The binder covered a patch of loops and short helical stretches on the lactose/cellobiose-specific IIB subunit of a clostridial phosphotransferase system, a surface where hydrophobic side chains lie among small polar residues. All structures and binding outcomes described here were computed, and none was measured.

Target sequence: MRSNGKRVVLVACGTGIATSTVVAERVKKIIEENAINADVVQCKMSEVASRENEADLLVTTSILPKTYKIPVVNAMGYLTGMGVEKLDQQILDYLTLKNSEVKKSNG

Starting sequence of the 86-residue minibinder: SFYYDEEIFDRIQRLLRELWRKKDRDPSEIDDEDLDTAREMIDYLERKYRRARRRGSTERIERILIVLRIYRENFEKLEKLLEEAQ

Predicted structure:
């Protein structure tokens, strides 16, 4: 979370900027449509560890053996067009939770 | 149907994550049946969507094939690491 109370969503995909952009645009749409006070930051997977202290959620299409300090959502459904509504709700839930058990996602 | 494919995609993701956790902690816990299951599900979806692309490619079909390539490459990397550990 940034110092102004604005949440930060990292979007990182291991396979290219075009797939990352598709995911990032979808997350931005969720934020806009729900008037959420959040920003989307696209980055490389290699940058996630250095950025996670300032972030509230990681949305990625990589299969990660590594555990991060923030919740992780796997967003492959935005590429396949499958389970999009469930994925939207999962992201929305993470961005509207204040102090809940957000580590239930296995992303 | 489309609902079956979503379940298969979800299962592949969960199974690959579980296999990678086992590989990192203790590779001997990896069940060959789980490896076979992951391979079979990826094979099935690859055949299905490659056939669909031949009949008429769409942006969605191309994106699905990209996701399957990600799963395939991840699975093959896991297999290679397990072979090297033996």
């Amino acid at each position: 979370m940034r110092s102004n109370g604005k949440r930060v969503v990292l979007v990182a995909c291991g396979t290219g900027i075009a797939t990352s952009t598709v995911v990032a645009e979808r997350v931005k749409k969720i934020i806009e449509e729900n008037a959420i006070n959040a920003d989307v930051v696209q980055c490389k997977m290699s940058e996630v560890a250095s950025r996670e202290n300032e972030a509230d959620l990681l949305v990625t299409t990589s299969i990660l053996p590594k555990t991060y300090k923030i919740p992780v959502v796997n967003a492959m459904g935005y590429l396949t067009g499958m389970g999009v509504e469930k994925l939207d709700q999962q992201i929305l839930d993470y961005l509207t939770l204040k102090n809940s058990e957000v580590k239930k996602s296995n992303g | 149907s489309f609902y079956y494919d979503e379940e298969i995609f979800d299962r592949i993701q969960r199974l690959l994550r579980e296999l990678w956790r086992k590989k990192d902690r203790d590779p001997s816990e990896i069940d060959d049946e789980d490896l076979d299951t992951a391979r079979e599900m990826i094979d099935y979806l690859e055949r299905k969507y490659r056939r669909a692309r031949r009949r008429g490619s769409t942006e969605r079909i191309e994106r699905i094939l990209i996701v399957l390539r990600i799963y395939r490459e991840n699975f093959e990397k896991l297999e290679k690491l397990l072979e090297e550990a033996q």

In the starting model, binder helices 1 and 3 lay across the target loop containing I63 and P65 and the neighbouring surface formed by target M76, L79, T80 and M82. Each round introduced mutations into the parent sequence, meaning the best design up to that point, and was judged against it. Mutations always refer to the binder.

Round 1 introduced F9Y+Y71L, which was predicted to diminish binding greatly. In the parent sequence, F9 of helix 1 rested against target T80 and M82, while Y71 of helix 3 bridged target I63 and M76. The variant could not be placed reliably and was discarded. A hydroxyl added to a hydrophobic contact or the loss of a bridging ring could have been responsible, but the two effects were not separated.

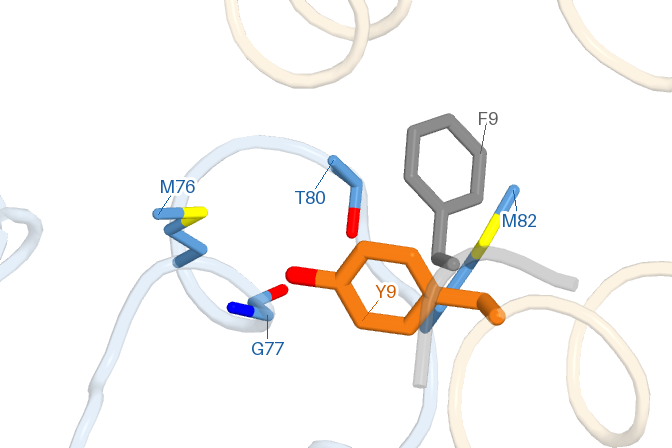
F9Y, with the old side chain in gray, the new one in orange, and target M76, G77, T80 and M82 in blue. Throughout, dashed lines are the polar contacts of just the one model drawn; only those that persist from model to model count as bonds in the text.

In round 2, F2Q left predicted binding essentially unchanged. Near the start of helix 1, glutamine kept the contact that phenylalanine had made with target M82 and added a hydrogen bond to the backbone of target G81. The polar gain may have merely offset the loss of aromatic surface. F2 was retained.

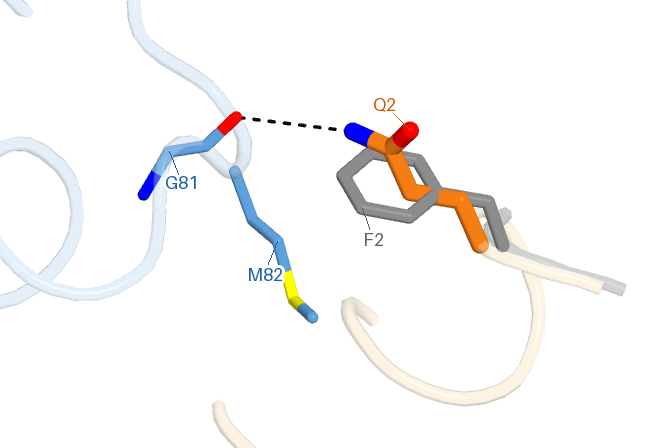
F2Q beside target G81 and M82.

The round 3 variant, N74Y, was predicted to bind better. The binder's asparagine, in helix 3, had touched only target I63, whereas tyrosine also reached target L64 and hydrogen-bonded to target S62. Binder W20 gained a contact with target L64 too, and binder R17 a hydrogen bond to its backbone. Tyrosine probably suited this loop because its ring could cover hydrophobic side chains while its hydroxyl found a polar partner. N74Y entered the parent sequence.

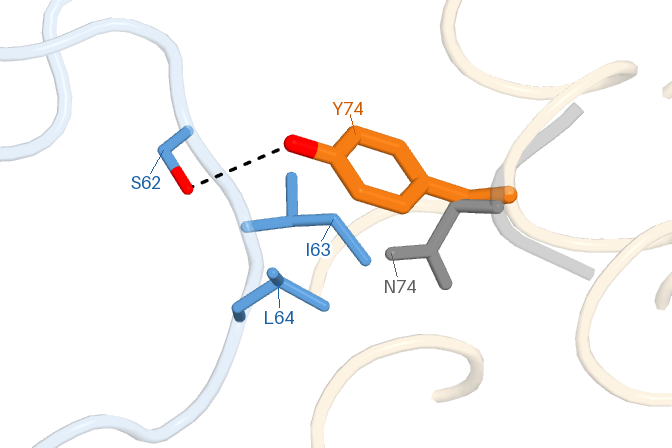
N74Y with target S62, I63 and L64.

Round 4 tested R17Y, with no appreciable effect on predicted binding. The helix 1 arginine had leaned on target I63 and hydrogen-bonded to the backbone of target L64 and G107. Tyrosine instead lay against target L64 and P65, apparently an even exchange of polar for nonpolar interactions in this background. The mutation was not adopted.

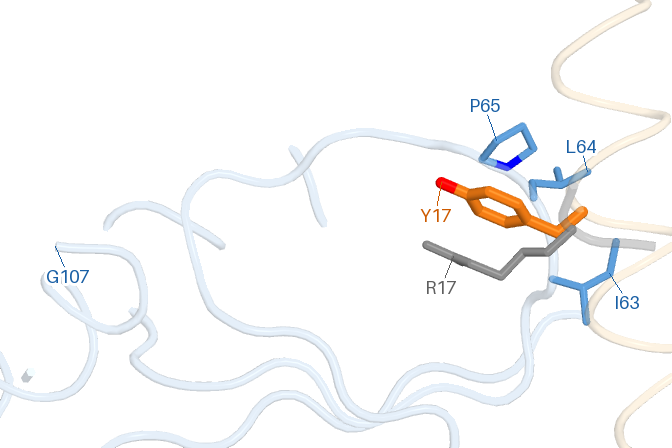
R17Y with target I63, L64, P65 and G107.

V67M, in round 5, was predicted to diminish binding sharply. The helix 3 valine had nestled against target M76, L79 and T80, and with methionine no dependable arrangement of the complex emerged. Since both residues are hydrophobic, the likelier difficulty was length: the helix may have sat too close to the target to accommodate methionine. The parent sequence stood.

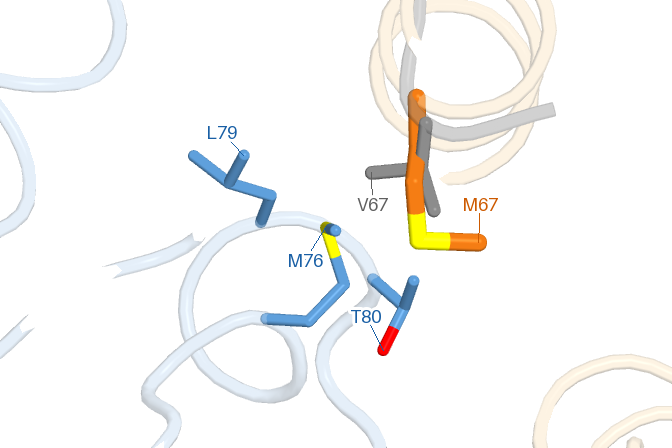
V67M with target M76, L79 and T80.

Round 6 combined E6D+Q13Y in helix 1, and the variant was predicted to bind worse. The shorter aspartate still touched target M82 but lost glutamate's hydrogen bond to the backbone of target G83. Tyrosine kept glutamine's contact with target N74 and added target I63, yet binder W20 and Y74 both lost contact with target L64. The bulky ring may have disturbed the fit along that loop, although the missing hydrogen bond could also have mattered. Neither mutation was kept.

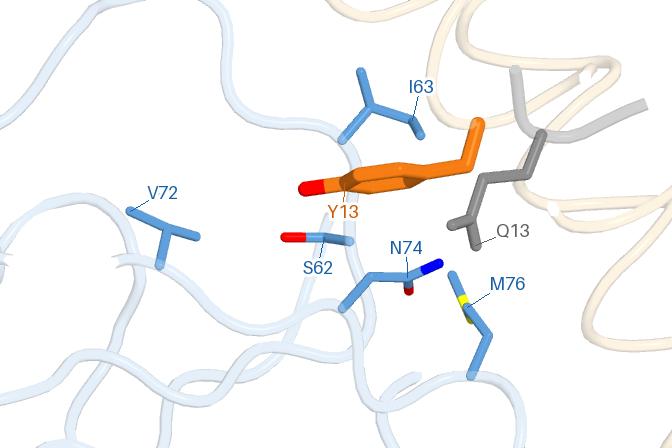
Q13Y among target S62, I63, V72, N74 and M76.

With E6L+L16R in round 7, the design was predicted to bind far worse. In helix 1, E6 had engaged target M82 and the G83 backbone, and L16 had rested on target I63. The variant had no trustworthy placement, so its contacts were unknown, and it was dropped. Leucine cannot supply glutamate's side-chain hydrogen bonding, and arginine would bring a charge against a hydrophobic residue; either might explain the loss.

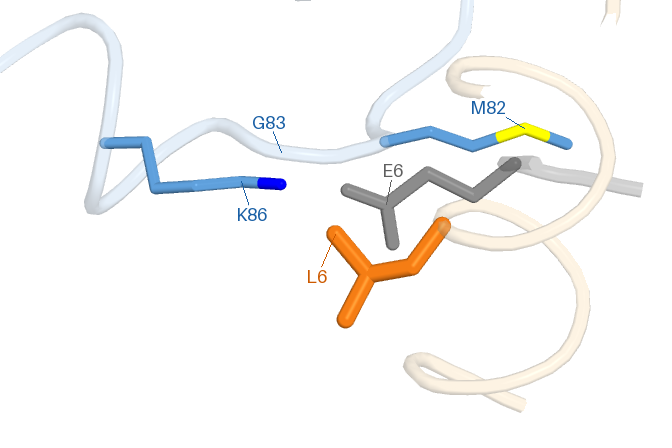
E6L laid onto the earlier design's pose, near target M82, G83 and K86.

Round 8 brought R60N+R63G, which was predicted to boost binding. In the loop before helix 3, R60 had hydrogen-bonded to the backbone of target T80 and touched target G81; asparagine simply sat against T80. In helix 3, glycine only grazed target L79 and T80, where R63 had lain on target V22 and L79. Binder I64 gained target M82, while binder D5 drew away from it and binder Q13 from target N74. These contacts did not readily explain the gain, though removing two long, charged side chains may have eased the approach. Both mutations were carried forward, their separate contributions unknown.

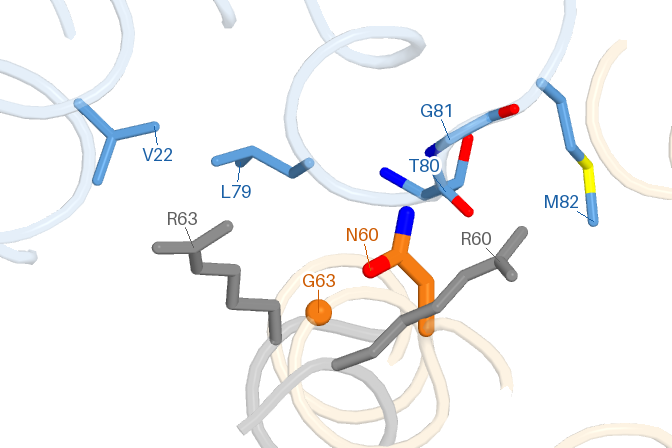
R60N+R63G with target V22, L79, T80, G81 and M82.

In round 9, R17W+I70E was predicted to diminish binding severely. Tryptophan covered target I63, L64 and P65 and kept the hydrogen bond to the L64 backbone, but lost the one that R17 now made to the I63 backbone. In helix 3, glutamate gave up isoleucine's contact with target M76 and scarcely reached target G14 and T61. Binder Q13 and L16 gained contacts, while binder R21 lost target P65. Replacing a hydrophobic contact with a charge was a plausible cause, but was not tested alone. The pair was rejected.

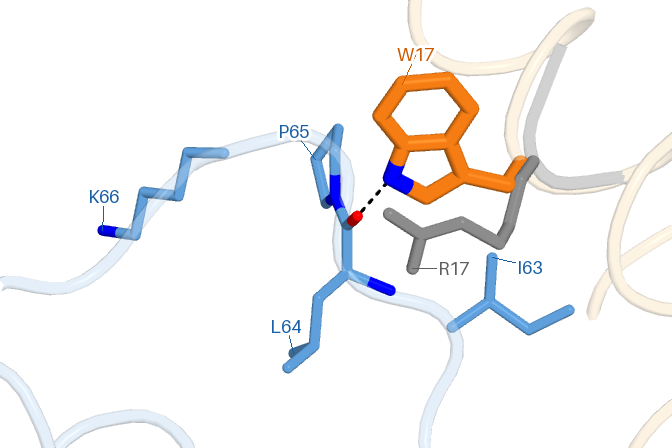
R17W with target I63, L64, P65 and K66.

The N60P+Y74Q variant of round 10 was predicted to bind worse. Proline only brushed target L79, T80 and G81, loosening asparagine's contact with T80. Glutamine retained target I63 but lost tyrosine's contact with target L64 and its hydrogen bond to target S62; elsewhere, binder L16 gained target I63. The result agreed with the value of tyrosine seen in round 3, although proline may also have constrained the binder loop unfavourably. N60 and Y74 remained.

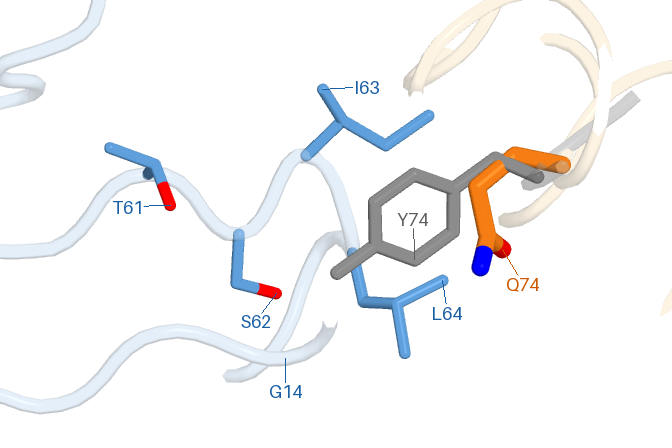
Y74Q with target G14, T61, S62, I63 and L64.

Round 11 repeated R17Y on the current parent sequence, where it was predicted to diminish binding. Tyrosine again lay on target L64 and P65, but the arginine it replaced now hydrogen-bonded to the backbone of target I63 and L64, rather than L64 and G107. That grip on adjacent loop residues may have been costlier to surrender, which would account for the difference from round 4. Arginine stayed.

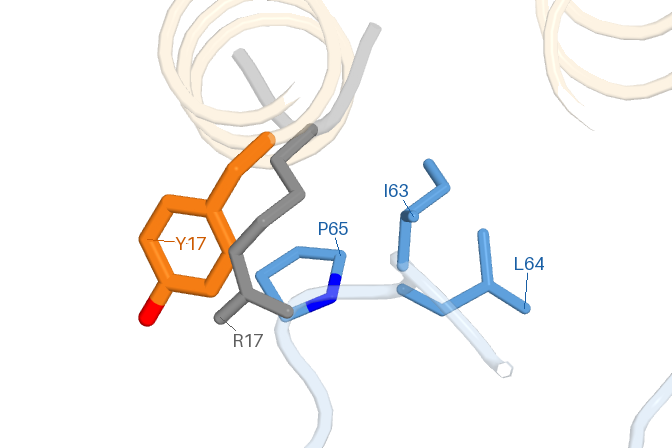
R17Y beside target I63, L64 and P65.

Predicted binding was much the same after K23Y in round 12. Neither lysine nor tyrosine made a persistent contact with the target from this helix 1 position, so the added ring presumably had nothing to act on. The parent sequence was kept.

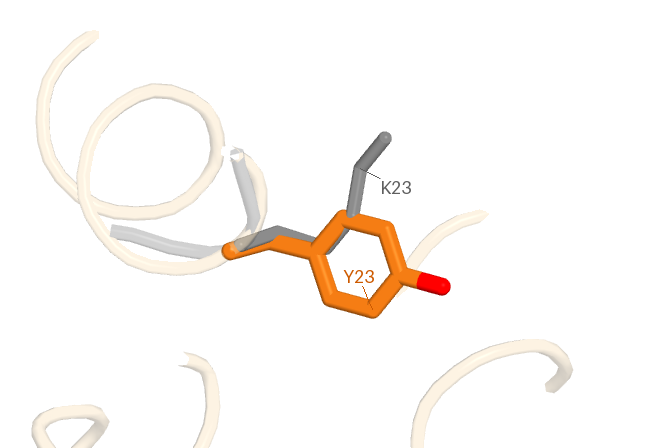
K23Y, with no target residue near enough to be drawn.

Round 13, E73D, made little difference to predicted binding. The helix 3 glutamate had only skimmed target T15, and aspartate, with the same charge on a shorter side chain, made no lasting contact. So marginal an interaction seemed to contribute little, and E73 was left in place.

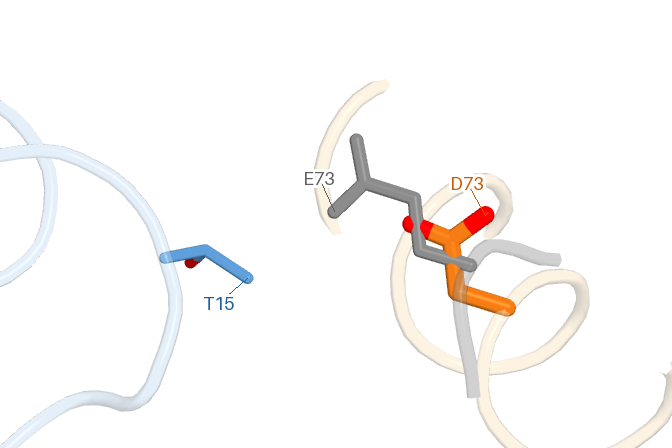
E73D and target T15.

In round 14, the Q13A variant was predicted to bind worse. Glutamine had been in contact with target I63, which alanine could hardly reach. Binder R17, one helical turn away, gained target P65 but lost its hydrogen bond to the target L64 backbone. Q13 may therefore have both filled space beside the loop and helped to position the arginine, and it was retained.

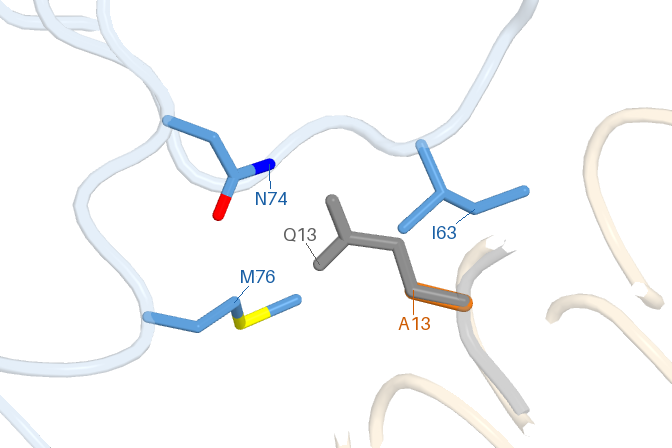
Q13A with target I63, N74 and M76.

Round 15 introduced V67Y and gave a design predicted to bind far worse. Valine had fitted against target M76, L79 and T80, but the tyrosine variant could not be positioned with any certainty and was set aside. Together with V67M, this suggested that the site had no room for a large side chain, whether flexible or aromatic.

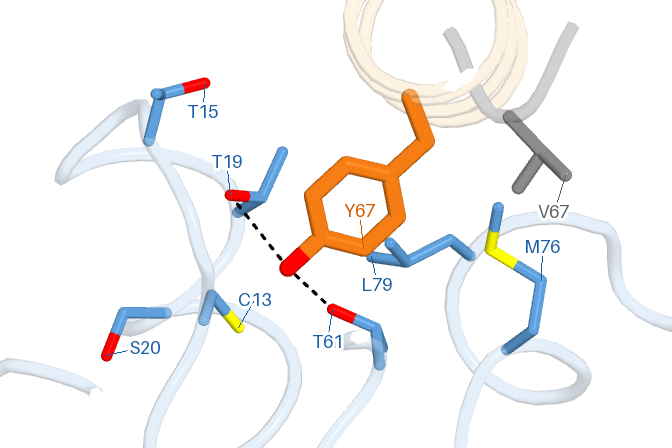
V67Y among target residues including T15, T19, T61, M76 and L79.

D5W+I70M followed in round 16 and was predicted to diminish binding greatly. Tryptophan, in helix 1, settled on target M82, which aspartate had hardly touched, and methionine preserved isoleucine's contact with target M76. The losses lay elsewhere: binder F2, I64 and Y71 parted from target M82, T80 and I63, respectively, although binder R17 gained target P65. One or both new side chains may have shifted the helices at the expense of the wider interface. Neither was adopted.

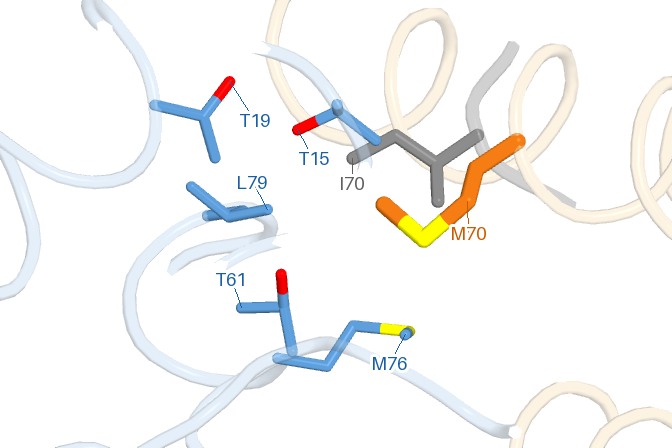
I70M with target T15, T19, T61, M76 and L79.

In round 17, V67A was predicted to boost binding. Alanine kept the contact with target M76 while giving up those valine had made with target L79 and T80, so added contact at this position could not explain the result. Given the outcomes for methionine and tyrosine, a reasonable inference was that even valine crowded the site, and that a single methyl group let helix 3 sit more comfortably. V67A was accepted.

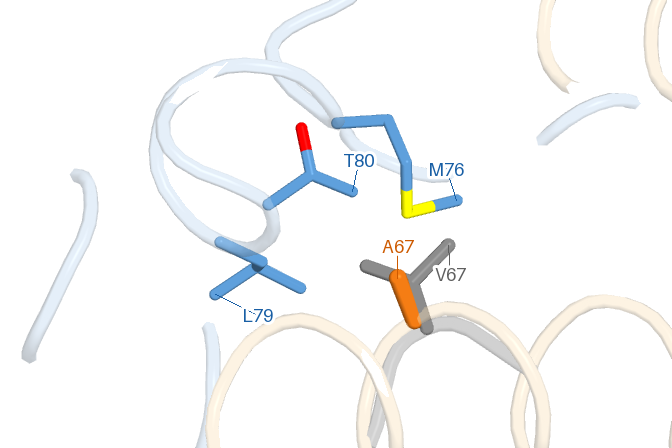
V67A beside target M76, L79 and T80.

The best design overall carried R60N+R63G+V67A+N74Y. It was predicted to bind far better than the starting design, and its interface was modelled with confidence.

Final sequence: SFYYDEEIFDRIQRLLRELWRKKDRDPSEIDDEDLDTAREMIDYLERKYRRARRRGSTENIEGILIALRIYREYFEKLEKLLEEAQ

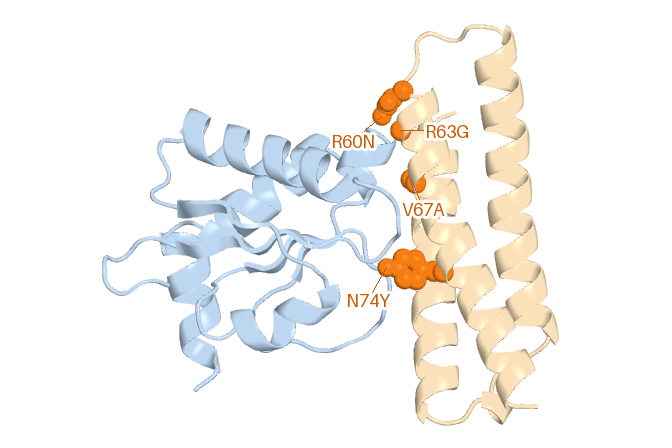
The whole final complex, with the target in pale blue, the binder in pale orange and the side chains that differ from the start as orange spheres.

Along the target loop from S62 to P65, the predictions favoured hydrophobic cover combined with hydrogen bonding. Binder position 74 was best served by tyrosine, which lay along the loop and bonded to target S62, and position 17 by arginine, which bonded to the loop backbone. Glutamine suited binder position 13, touching target I63 and, in the final model, hydrogen-bonding to target N74. Binder L16, W20 and Y71 supplied further nonpolar surface around target I63, although none was mutated alone.

Against target M76, L79, T80 and M82, the predictions favoured a close, uncrowded fit: alanine at binder position 67, surrounded by the hydrophobic binder residues F9, I64, I70 and Y71, with the smaller asparagine and glycine jointly replacing the arginines at 60 and 63. The clearest things to avoid were bulk at binder position 67, truncation of Q13 and loss of R17's hydrogen bonds to the loop. Paired mutations also cautioned, less directly, against charge at binder positions 16 and 70, and against large side chains that gained a local contact while contacts elsewhere on the helices were lost.